Nanobody mutations against a MerR family transcriptional regulator

A methionine in a loop near the target's N terminus lies amid the binding site, with side chains from the nanobody's CDR1 and CDR2 gathered around it. The target is a MerR family transcriptional regulator from Lactobacillales, possibly a single domain of it. All structures and binding outcomes here are in silico predictions, not measurements.

Target sequence: MIIDIALLKKMSVSIGEAANITGVPIRKLRYWEDKHIIQSVDEGLNKTRKFDYYEIKKIILIKELLDEGYTLEKAAEKVAIRIKNLQEAFDKMEQSQKEEPSSD

Starting nanobody: QVKLQESGGGLVQPGGSLRLSCASSVPNFKDYIMGWYRQAPGKQRELVAGIDEFGTTVYADSVKGRFTISRDDAKNTVFLQMNSLTTEDTAVYYCNAIFLTPYGPDAYWGQGTQVTVSS

Folding the sequences together gives this model.
């Protein structure tokens, strides 16, 4: 079974698009970025600030925890652990596919 | 048990159009990341287009402006509209679904549909 993990890294959106997707206002997203809770990357020739698939999932999860009554600090901490574990699972699977690629 | 089934392939002349469909029986289709891949004889399978659960799309450079991926979550179907076809688009086209489980990511692949662009 082949999973194209690189696809997830290619899916990225602007801060305005992220706000529309997640329902979190741009001003809050900028604040979370300033606090290093979320992070963007530069893409393209114009170095446009983009948030990848993982960052969008992070924003959604943080919002859900805030709605449950967690502080931003505690929500960010819980989500960071969950996203790190997810990224490690993807990275291990990607590495396994490169070292011992299965025949289709 | 087949979870993804492609259709809409066939023989078409250069400059023509085809629309591929991928019908899904996966649970919670709206939460899946869907993709179209293709594999020509003697070549590696390559990404053609992808669409995530939020509607974010990505395209291979070779198909940008000619192909459009879309999804209909009510019908559990993903589409690939293929315009301005050339012989270089000849390949088996595969549908793919990526989803997250508590134990990490997993995926389904379709069986593929042949697209042949020839005079």

Numbering runs sequentially along each chain and follows no antibody scheme. The methionine is target Met11. At the start, CDR2 also meets the target helix carrying Tyr53 and Lys57, CDR3 reaches target Leu86, Phe90 and Met93, and the framework lies against the target's N terminus. Each round mutates the parent sequence, meaning the best binder so far, and is compared with it.

Round 1 makes p.Ile33Arg in CDR1, where isoleucine rests against target Leu8, Met11 and Tyr53. The result is a large predicted loss, and the parent sequence stays. No reliable pose emerges, but a long, charged side chain probably suits this hydrophobic patch poorly.

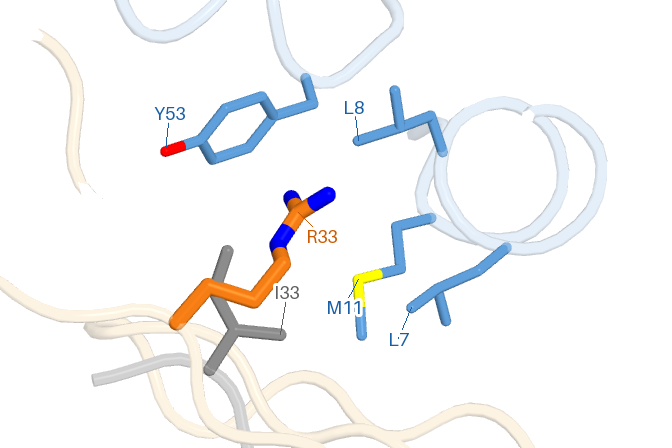
The p.Ile33Arg site, with the old side chain in gray, the new one in orange, and target Leu7, Leu8, Met11 and Tyr53 in blue. Throughout, dashed lines are the polar contacts of just the one model drawn; only those that persist from model to model count as bonds in the text.

Round 2 makes p.Asp52Asn in CDR2, where aspartate touches target Met11 and Tyr53. This is predicted to strengthen binding, and the variant becomes the parent sequence. Asparagine keeps only the Met11 contact, so added packing is not the explanation. A neutral amide may be easier to bury here than a carboxylate of similar size.

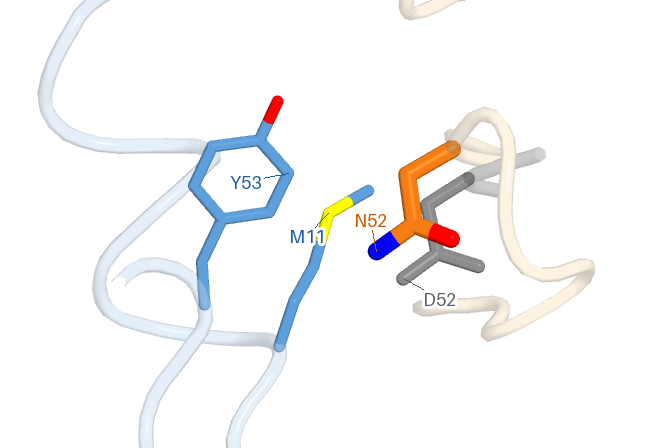
The p.Asp52Asn mutation beside target Met11 and Tyr53.

Round 3 makes p.Gly50Leu + p.Leu100Tyr. The CDR2 glycine grazes target Leu7 and Met11, while the CDR3 leucine lies on target Leu86 and Phe90. A large predicted loss follows, and both are dropped. Binder Leu50 presses on Leu7 and Met11, Tyr100 keeps only Leu86, and framework Tyr37 loses its hydrogen bond to target Asp4. Extra bulk at either position may unseat the binder.

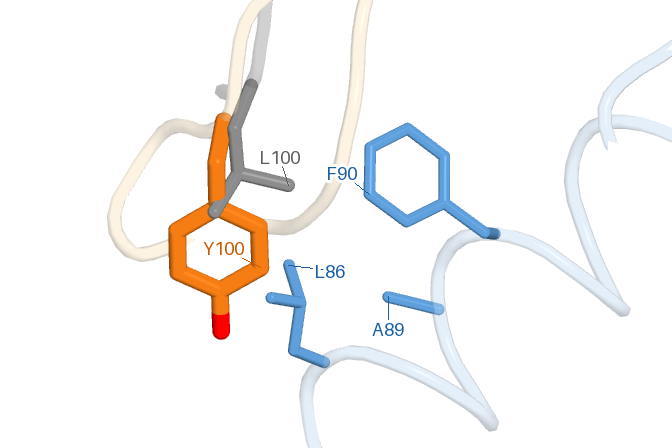
The p.Leu100Tyr mutation with target Leu86, Ala89 and Phe90.

Round 4 makes p.Asn52Thr + p.Leu100Phe, replacing the asparagine on target Met11 and the leucine on target Leu86 and Phe90. The pair is predicted to weaken binding greatly and is discarded. The complex cannot be modelled with confidence, and either threonine's branching or the aromatic ring could be responsible.

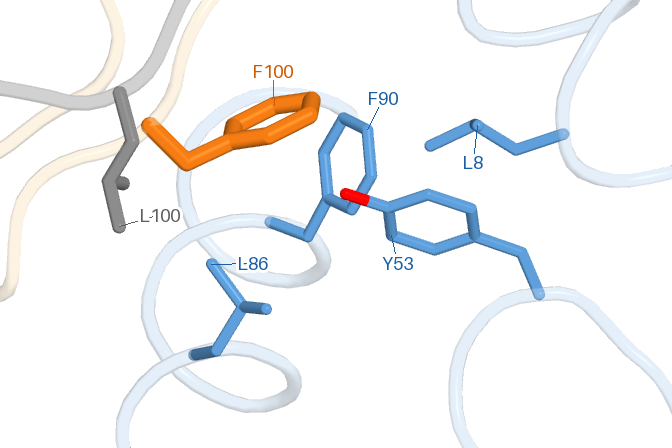
The p.Leu100Phe mutation among target Leu8, Tyr53, Leu86 and Phe90.

Round 5 makes p.Thr56Ile + p.Asp106Thr. The CDR2 threonine contacts target Met11 and Val13, and the CDR3 aspartate brushes target Ile3. The outcome is a predicted gain, and both enter the parent sequence. Binder Ile56 extends to target Ile21, Thr106 has no steady partner, and Leu100 trades target Leu86 for Leu8 and Tyr53. Better filling of a hydrophobic patch is plausible, though removing the charge may also contribute.

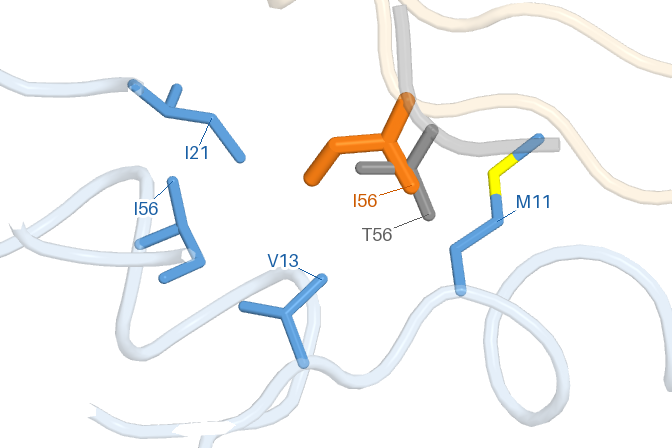
The p.Thr56Ile mutation with target Met11, Val13, Ile21 and Ile56.

Round 6 makes p.Glu53Met in CDR2. The glutamate lies against target Tyr53, hydrogen bonds to it, and forms a salt bridge with target Lys57. The predicted loss is large, so glutamate stays. There is no dependable pose, but methionine cannot supply the same polar interactions, which is the likely cost.

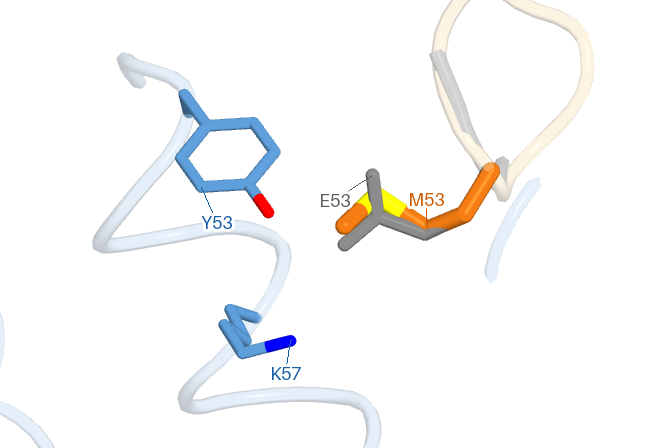
The p.Glu53Met variant laid onto the parent's pose, beside target Tyr53 and Lys57.

Round 7 makes p.Phe54Tyr in CDR2, where the ring nestles against target Tyr53, Ile56, Lys57 and Ile60. Predicted binding is essentially unchanged, and phenylalanine is retained. Tyrosine preserves the packing and adds a hydrogen bond to Lys57, which may only repay the cost of taking its hydroxyl out of water.

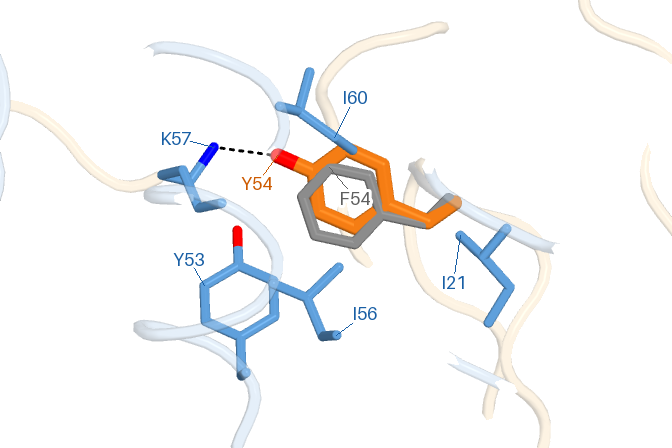
The p.Phe54Tyr mutation against target Ile21, Tyr53, Ile56, Lys57 and Ile60.

Round 8 makes p.Pro105Ala + p.Ala107Ser in CDR3. Both old residues touch target Ile3, and the proline also meets target Phe90 and Met93. This brings a predicted loss, and neither is kept. Binder Ser107 still reaches Ile3, but Ala105 holds only Met93, suggesting that reduced packing is to blame.

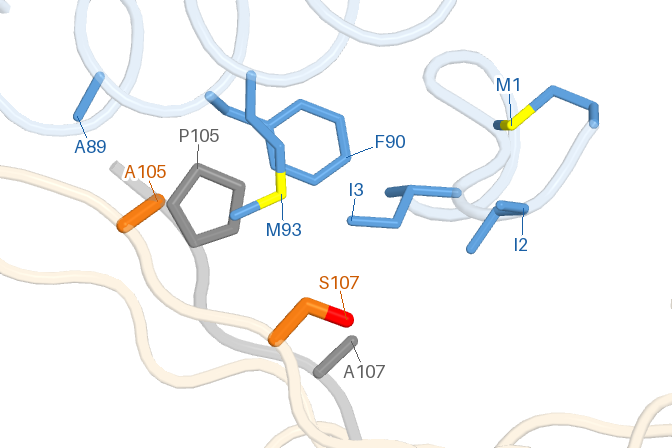
The p.Pro105Ala + p.Ala107Ser mutations near target Ile3, Phe90 and Met93.

Round 9 makes p.Ile56Trp + p.Thr101Leu. The isoleucine sits on target Met11, Val13 and Ile21, and the CDR3 threonine skims target Leu86 and Ala89. The pair is predicted to weaken binding sharply and is set aside. Tryptophan adds target Tyr53 and Ile56, and leucine reaches target Lys57, Leu61, Ile83 and Leu86. However, binder Ile33 leaves target Leu8 and binder Pro102 leaves Leu86, so the larger residues may gain contacts at their neighbours' expense.

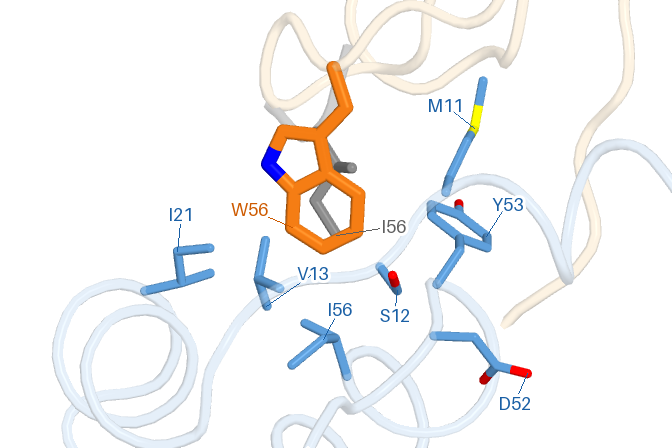
The p.Ile56Trp mutation among target Met11, Val13, Ile21, Tyr53 and Ile56.

Round 10 makes p.Ile51Trp + p.Pro102Tyr. The CDR2 isoleucine hardly reaches target Met11, and the CDR3 proline rests on target Leu86. A large predicted loss leaves the parent sequence in place. Tryptophan remains marginal to the interface, and tyrosine finds no stable contact. Either could be distorting the loop that carries it.

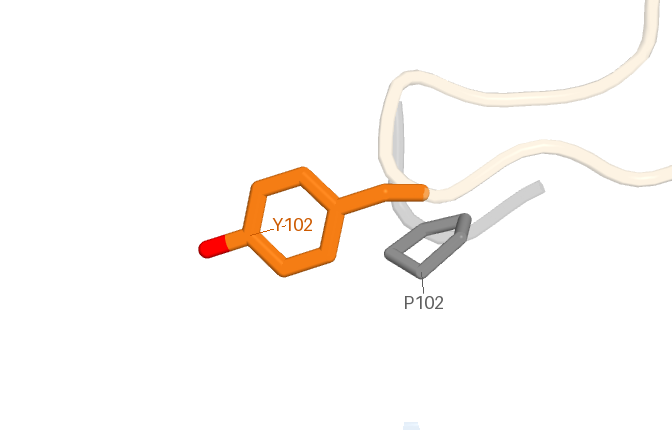
The p.Pro102Tyr mutation, with the old binder laid onto the new pose and no target residue close enough to draw.

Round 11 makes p.Ile51Trp + p.Thr101Ile. The isoleucine has only glancing contact with target Met11, as does the threonine with target Leu86 and Ala89. The variant shows a predicted loss and is dropped. Binder Ile101 meets target Lys57, Leu61 and Leu86, while Trp51 gains nothing. As in round 9, binder Ile33 and Pro102 lose contacts, hinting that a larger residue at 101 displaces existing packing.

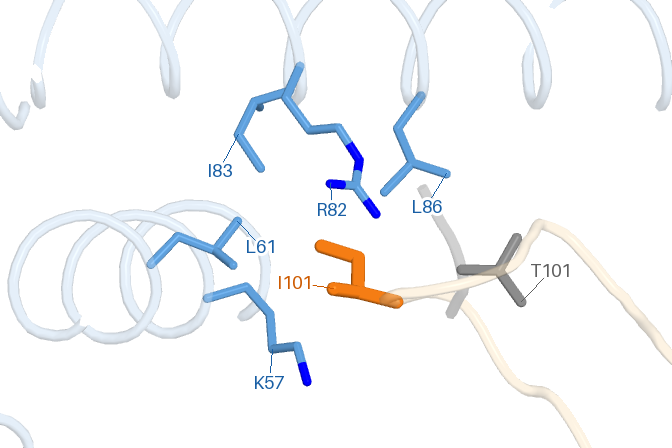
The p.Thr101Ile mutation near target Lys57, Leu61 and Leu86, with the old binder laid onto the new pose.

Round 12 makes p.Pro105Ala alone, removing the ring that touches target Ile3, Phe90 and Met93. It is predicted to weaken binding, and the parent sequence stands. Alanine again holds only Met93, and binder Leu100 slips off target Leu8. Proline probably provides both packing surface and loop stiffness in this background.

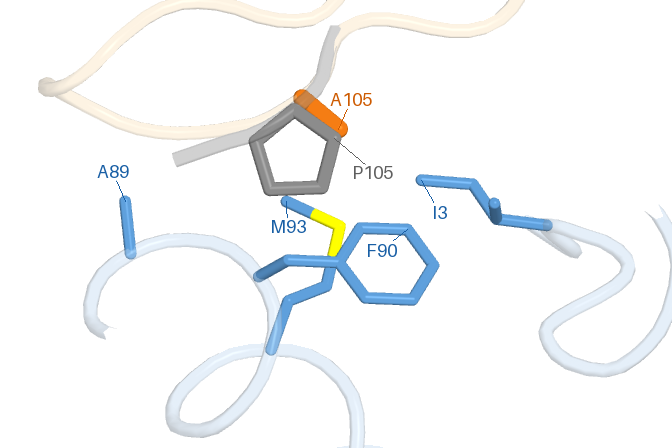
The p.Pro105Ala mutation with target Ile3, Ala89, Phe90 and Met93.

Round 13 makes p.Ile98Phe + p.Leu100Val in CDR3. The isoleucine grazes target Ile3, Asp4 and Leu7, and the leucine contacts target Leu8, Tyr53, Tyr54 and Phe90. The result is a predicted loss, so neither carries forward. Phenylalanine meets target Ile3, Leu8 and Phe90, while valine touches just Leu86 and Phe90. The ring may crowd the site, or valine may be too short to span it.

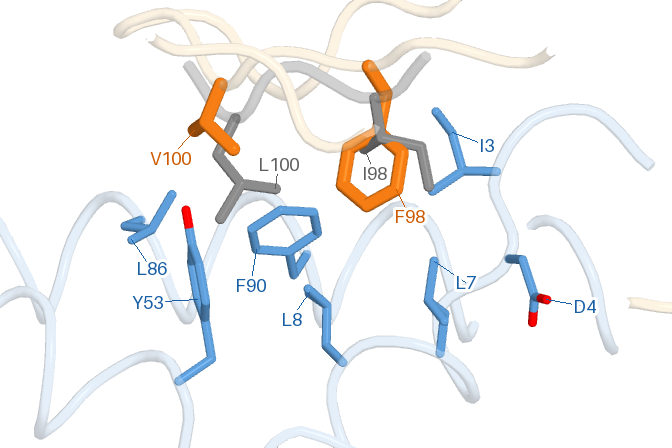
The p.Ile98Phe + p.Leu100Val mutations among target Ile3, Leu8, Tyr53, Leu86 and Phe90.

Round 14 makes p.Glu53Leu + p.Pro105Trp. The glutamate bonds with target Tyr53 and Lys57, and the proline lies on target Ile3, Phe90 and Met93. The pair is rejected after a large predicted loss. No trustworthy pose is available. Losing the glutamate's polar contacts would fit round 6, though tryptophan's share is unknown.

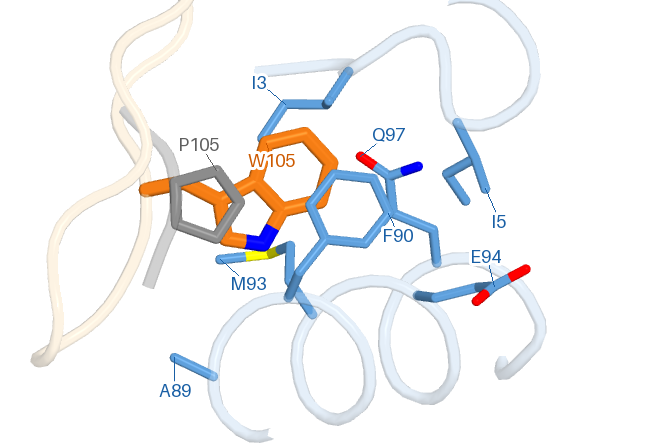
The p.Pro105Trp mutation laid onto the parent's pose, near target Ile3, Phe90 and Met93.

Round 15 makes p.Ala107Ser alone, where alanine touches target Ile3. Predicted binding holds about level, and alanine stays. Serine keeps the same contact, so a small polar group seems tolerated, which points to the proline mutation as the cost in round 8.

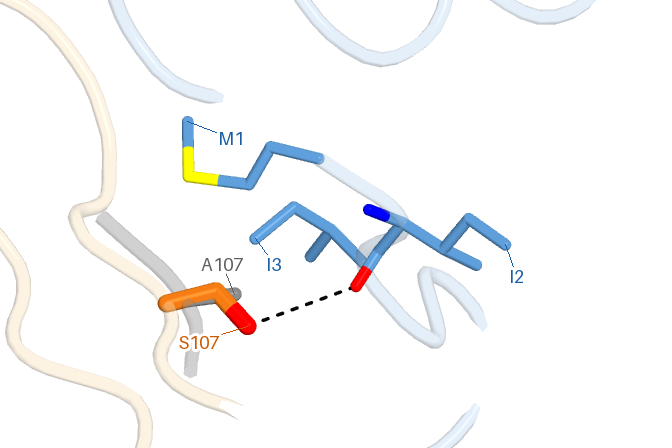
The p.Ala107Ser mutation beside target Met1, Ile2 and Ile3.

Round 16 makes p.Gly50Ser, at the glycine just within reach of target Leu7 and Met11. This is predicted to weaken binding and is not kept. Serine settles on Leu7, but binder Ile33 and Leu100 both lose target Leu8. Even a small side chain may act as a wedge here.

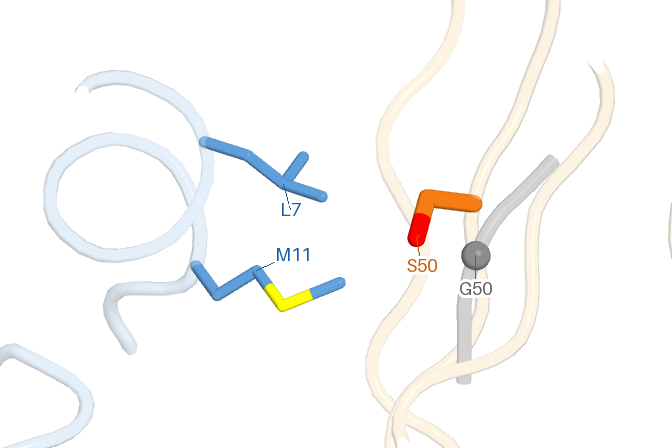
The p.Gly50Ser mutation facing target Leu7 and Met11.

Round 17 makes p.Gly104Lys + p.Pro105Ala in CDR3. The glycine brushes target Ala89, and the proline contacts target Ile3, Phe90 and Met93. The pair yields a predicted gain and joins the parent sequence. Alanine now meets Ala89 and Met93. In the framework, Arg45 reaches target Met1, and Tyr37 touches Ile3 and moves its hydrogen bond to the backbone of target Asp4. Comparison with round 12 credits the lysine in this pairing, yet it scarcely meets Ala89. Its own contacts do not explain the gain, which may come from a change in loop shape or charge.

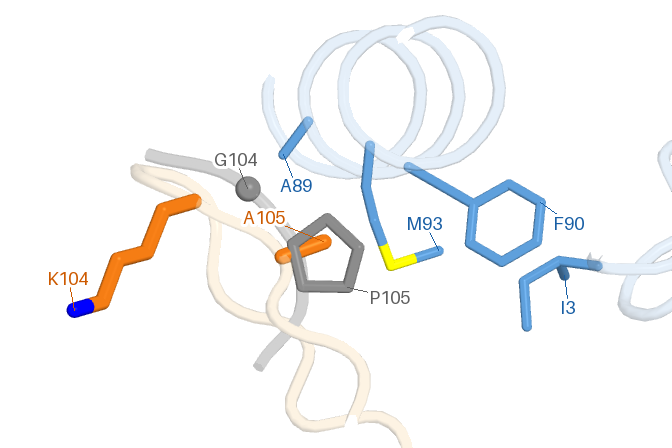
The p.Gly104Lys + p.Pro105Ala mutations with target Ile3, Ala89, Phe90 and Met93.

Round 18 makes p.Ile51Phe + p.Asn52Tyr. The isoleucine skims target Met11, and the asparagine rests on target Met11 and Tyr53. A predicted loss rules out the pair. Phenylalanine only grazes target Leu7, while tyrosine hydrogen bonds to the backbone of Leu7 and Met11. The pose shifts, taking binder Ile33 off Met11 and binder Tyr37 off target Ile3 and Asp4. The added bulk may force a less favorable seating.

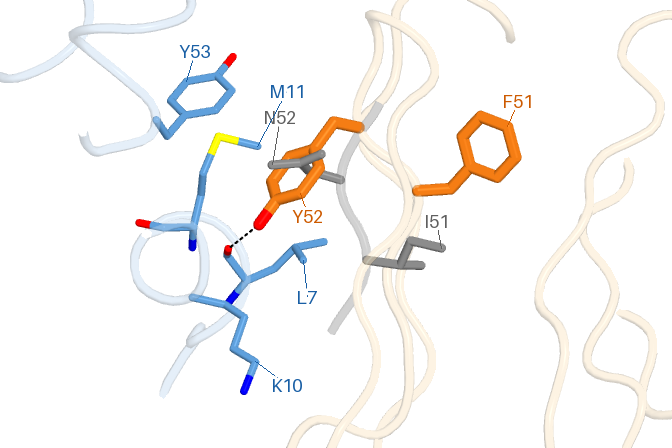
The p.Ile51Phe + p.Asn52Tyr mutations near target Leu7, Lys10, Met11 and Tyr53.

Round 19 makes p.Gly50Asn + p.Leu100Ile. The glycine lightly touches target Met11, and the leucine spans target Tyr53, Leu86 and Phe90. Together they are predicted to weaken binding greatly, and neither is adopted. Asparagine contacts target Leu8 and Met11, binder Ile33 loses Met11, and Ile100 misses Tyr53. Crowding at position 50 would match round 16, but the altered branching at 100 may also matter.

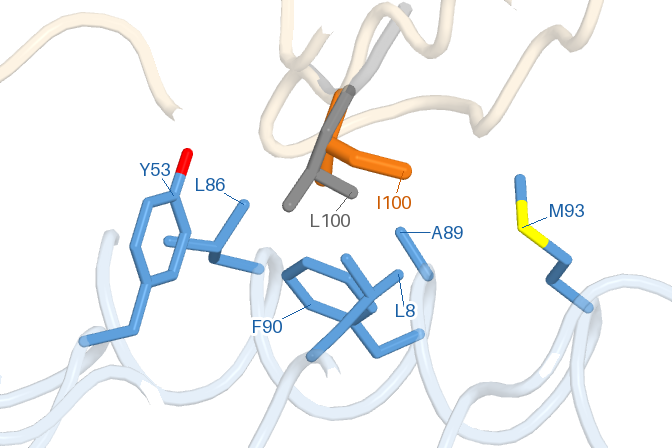
The p.Leu100Ile mutation among target Leu8, Tyr53, Leu86 and Phe90.

The best design overall comes from round 17 and carries p.Asp52Asn + p.Thr56Ile + p.Gly104Lys + p.Pro105Ala + p.Asp106Thr. It shows a large predicted gain over the start, with a confidently modelled interface.

Final nanobody: QVKLQESGGGLVQPGGSLRLSCASSVPNFKDYIMGWYRQAPGKQRELVAGINEFGITVYADSVKGRFTISRDDAKNTVFLQMNSLTTEDTAVYYCNAIFLTPYKATAYWGQGTQVTVSS

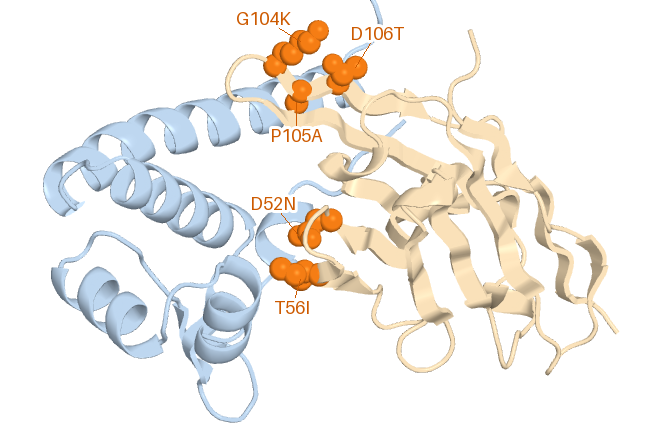
The whole final complex, with the target in pale blue, the binder in pale orange, and side chains that differ from the start as orange spheres.

Against this target, the predictions favor a close, mostly hydrophobic fit around target Met11 and Tyr53. The binder supplies it with aliphatic Ile33, Ile56 and Val58 and a neutral Asn52. Next to these, the predictions favor a glutamate at binder position 53 to pair with target Tyr53 and Lys57, and either phenylalanine or tyrosine serves at 54. In CDR3, they favor Leu100 bridging target Tyr53, Leu86 and Phe90, with Pro102 alongside, although both were only mutated together with other positions. Alanine at 105 is favored only in company with Lys104, and 107 accepts alanine or serine. Framework Tyr37, Arg45, Leu47 and Trp109 cover the target's N terminus, but their alternatives are untested.

The predictions argue against arginine at binder position 33, a side chain at 50, and a hydrophobic replacement for Glu53. Paired mutations also cast doubt on aromatic residues at 51, 52, 100 and 102, tryptophan at 56, and larger residues at 101. Extra contacts alone are a poor guide here, since bulky side chains often gain them while existing packing and predicted binding both decline.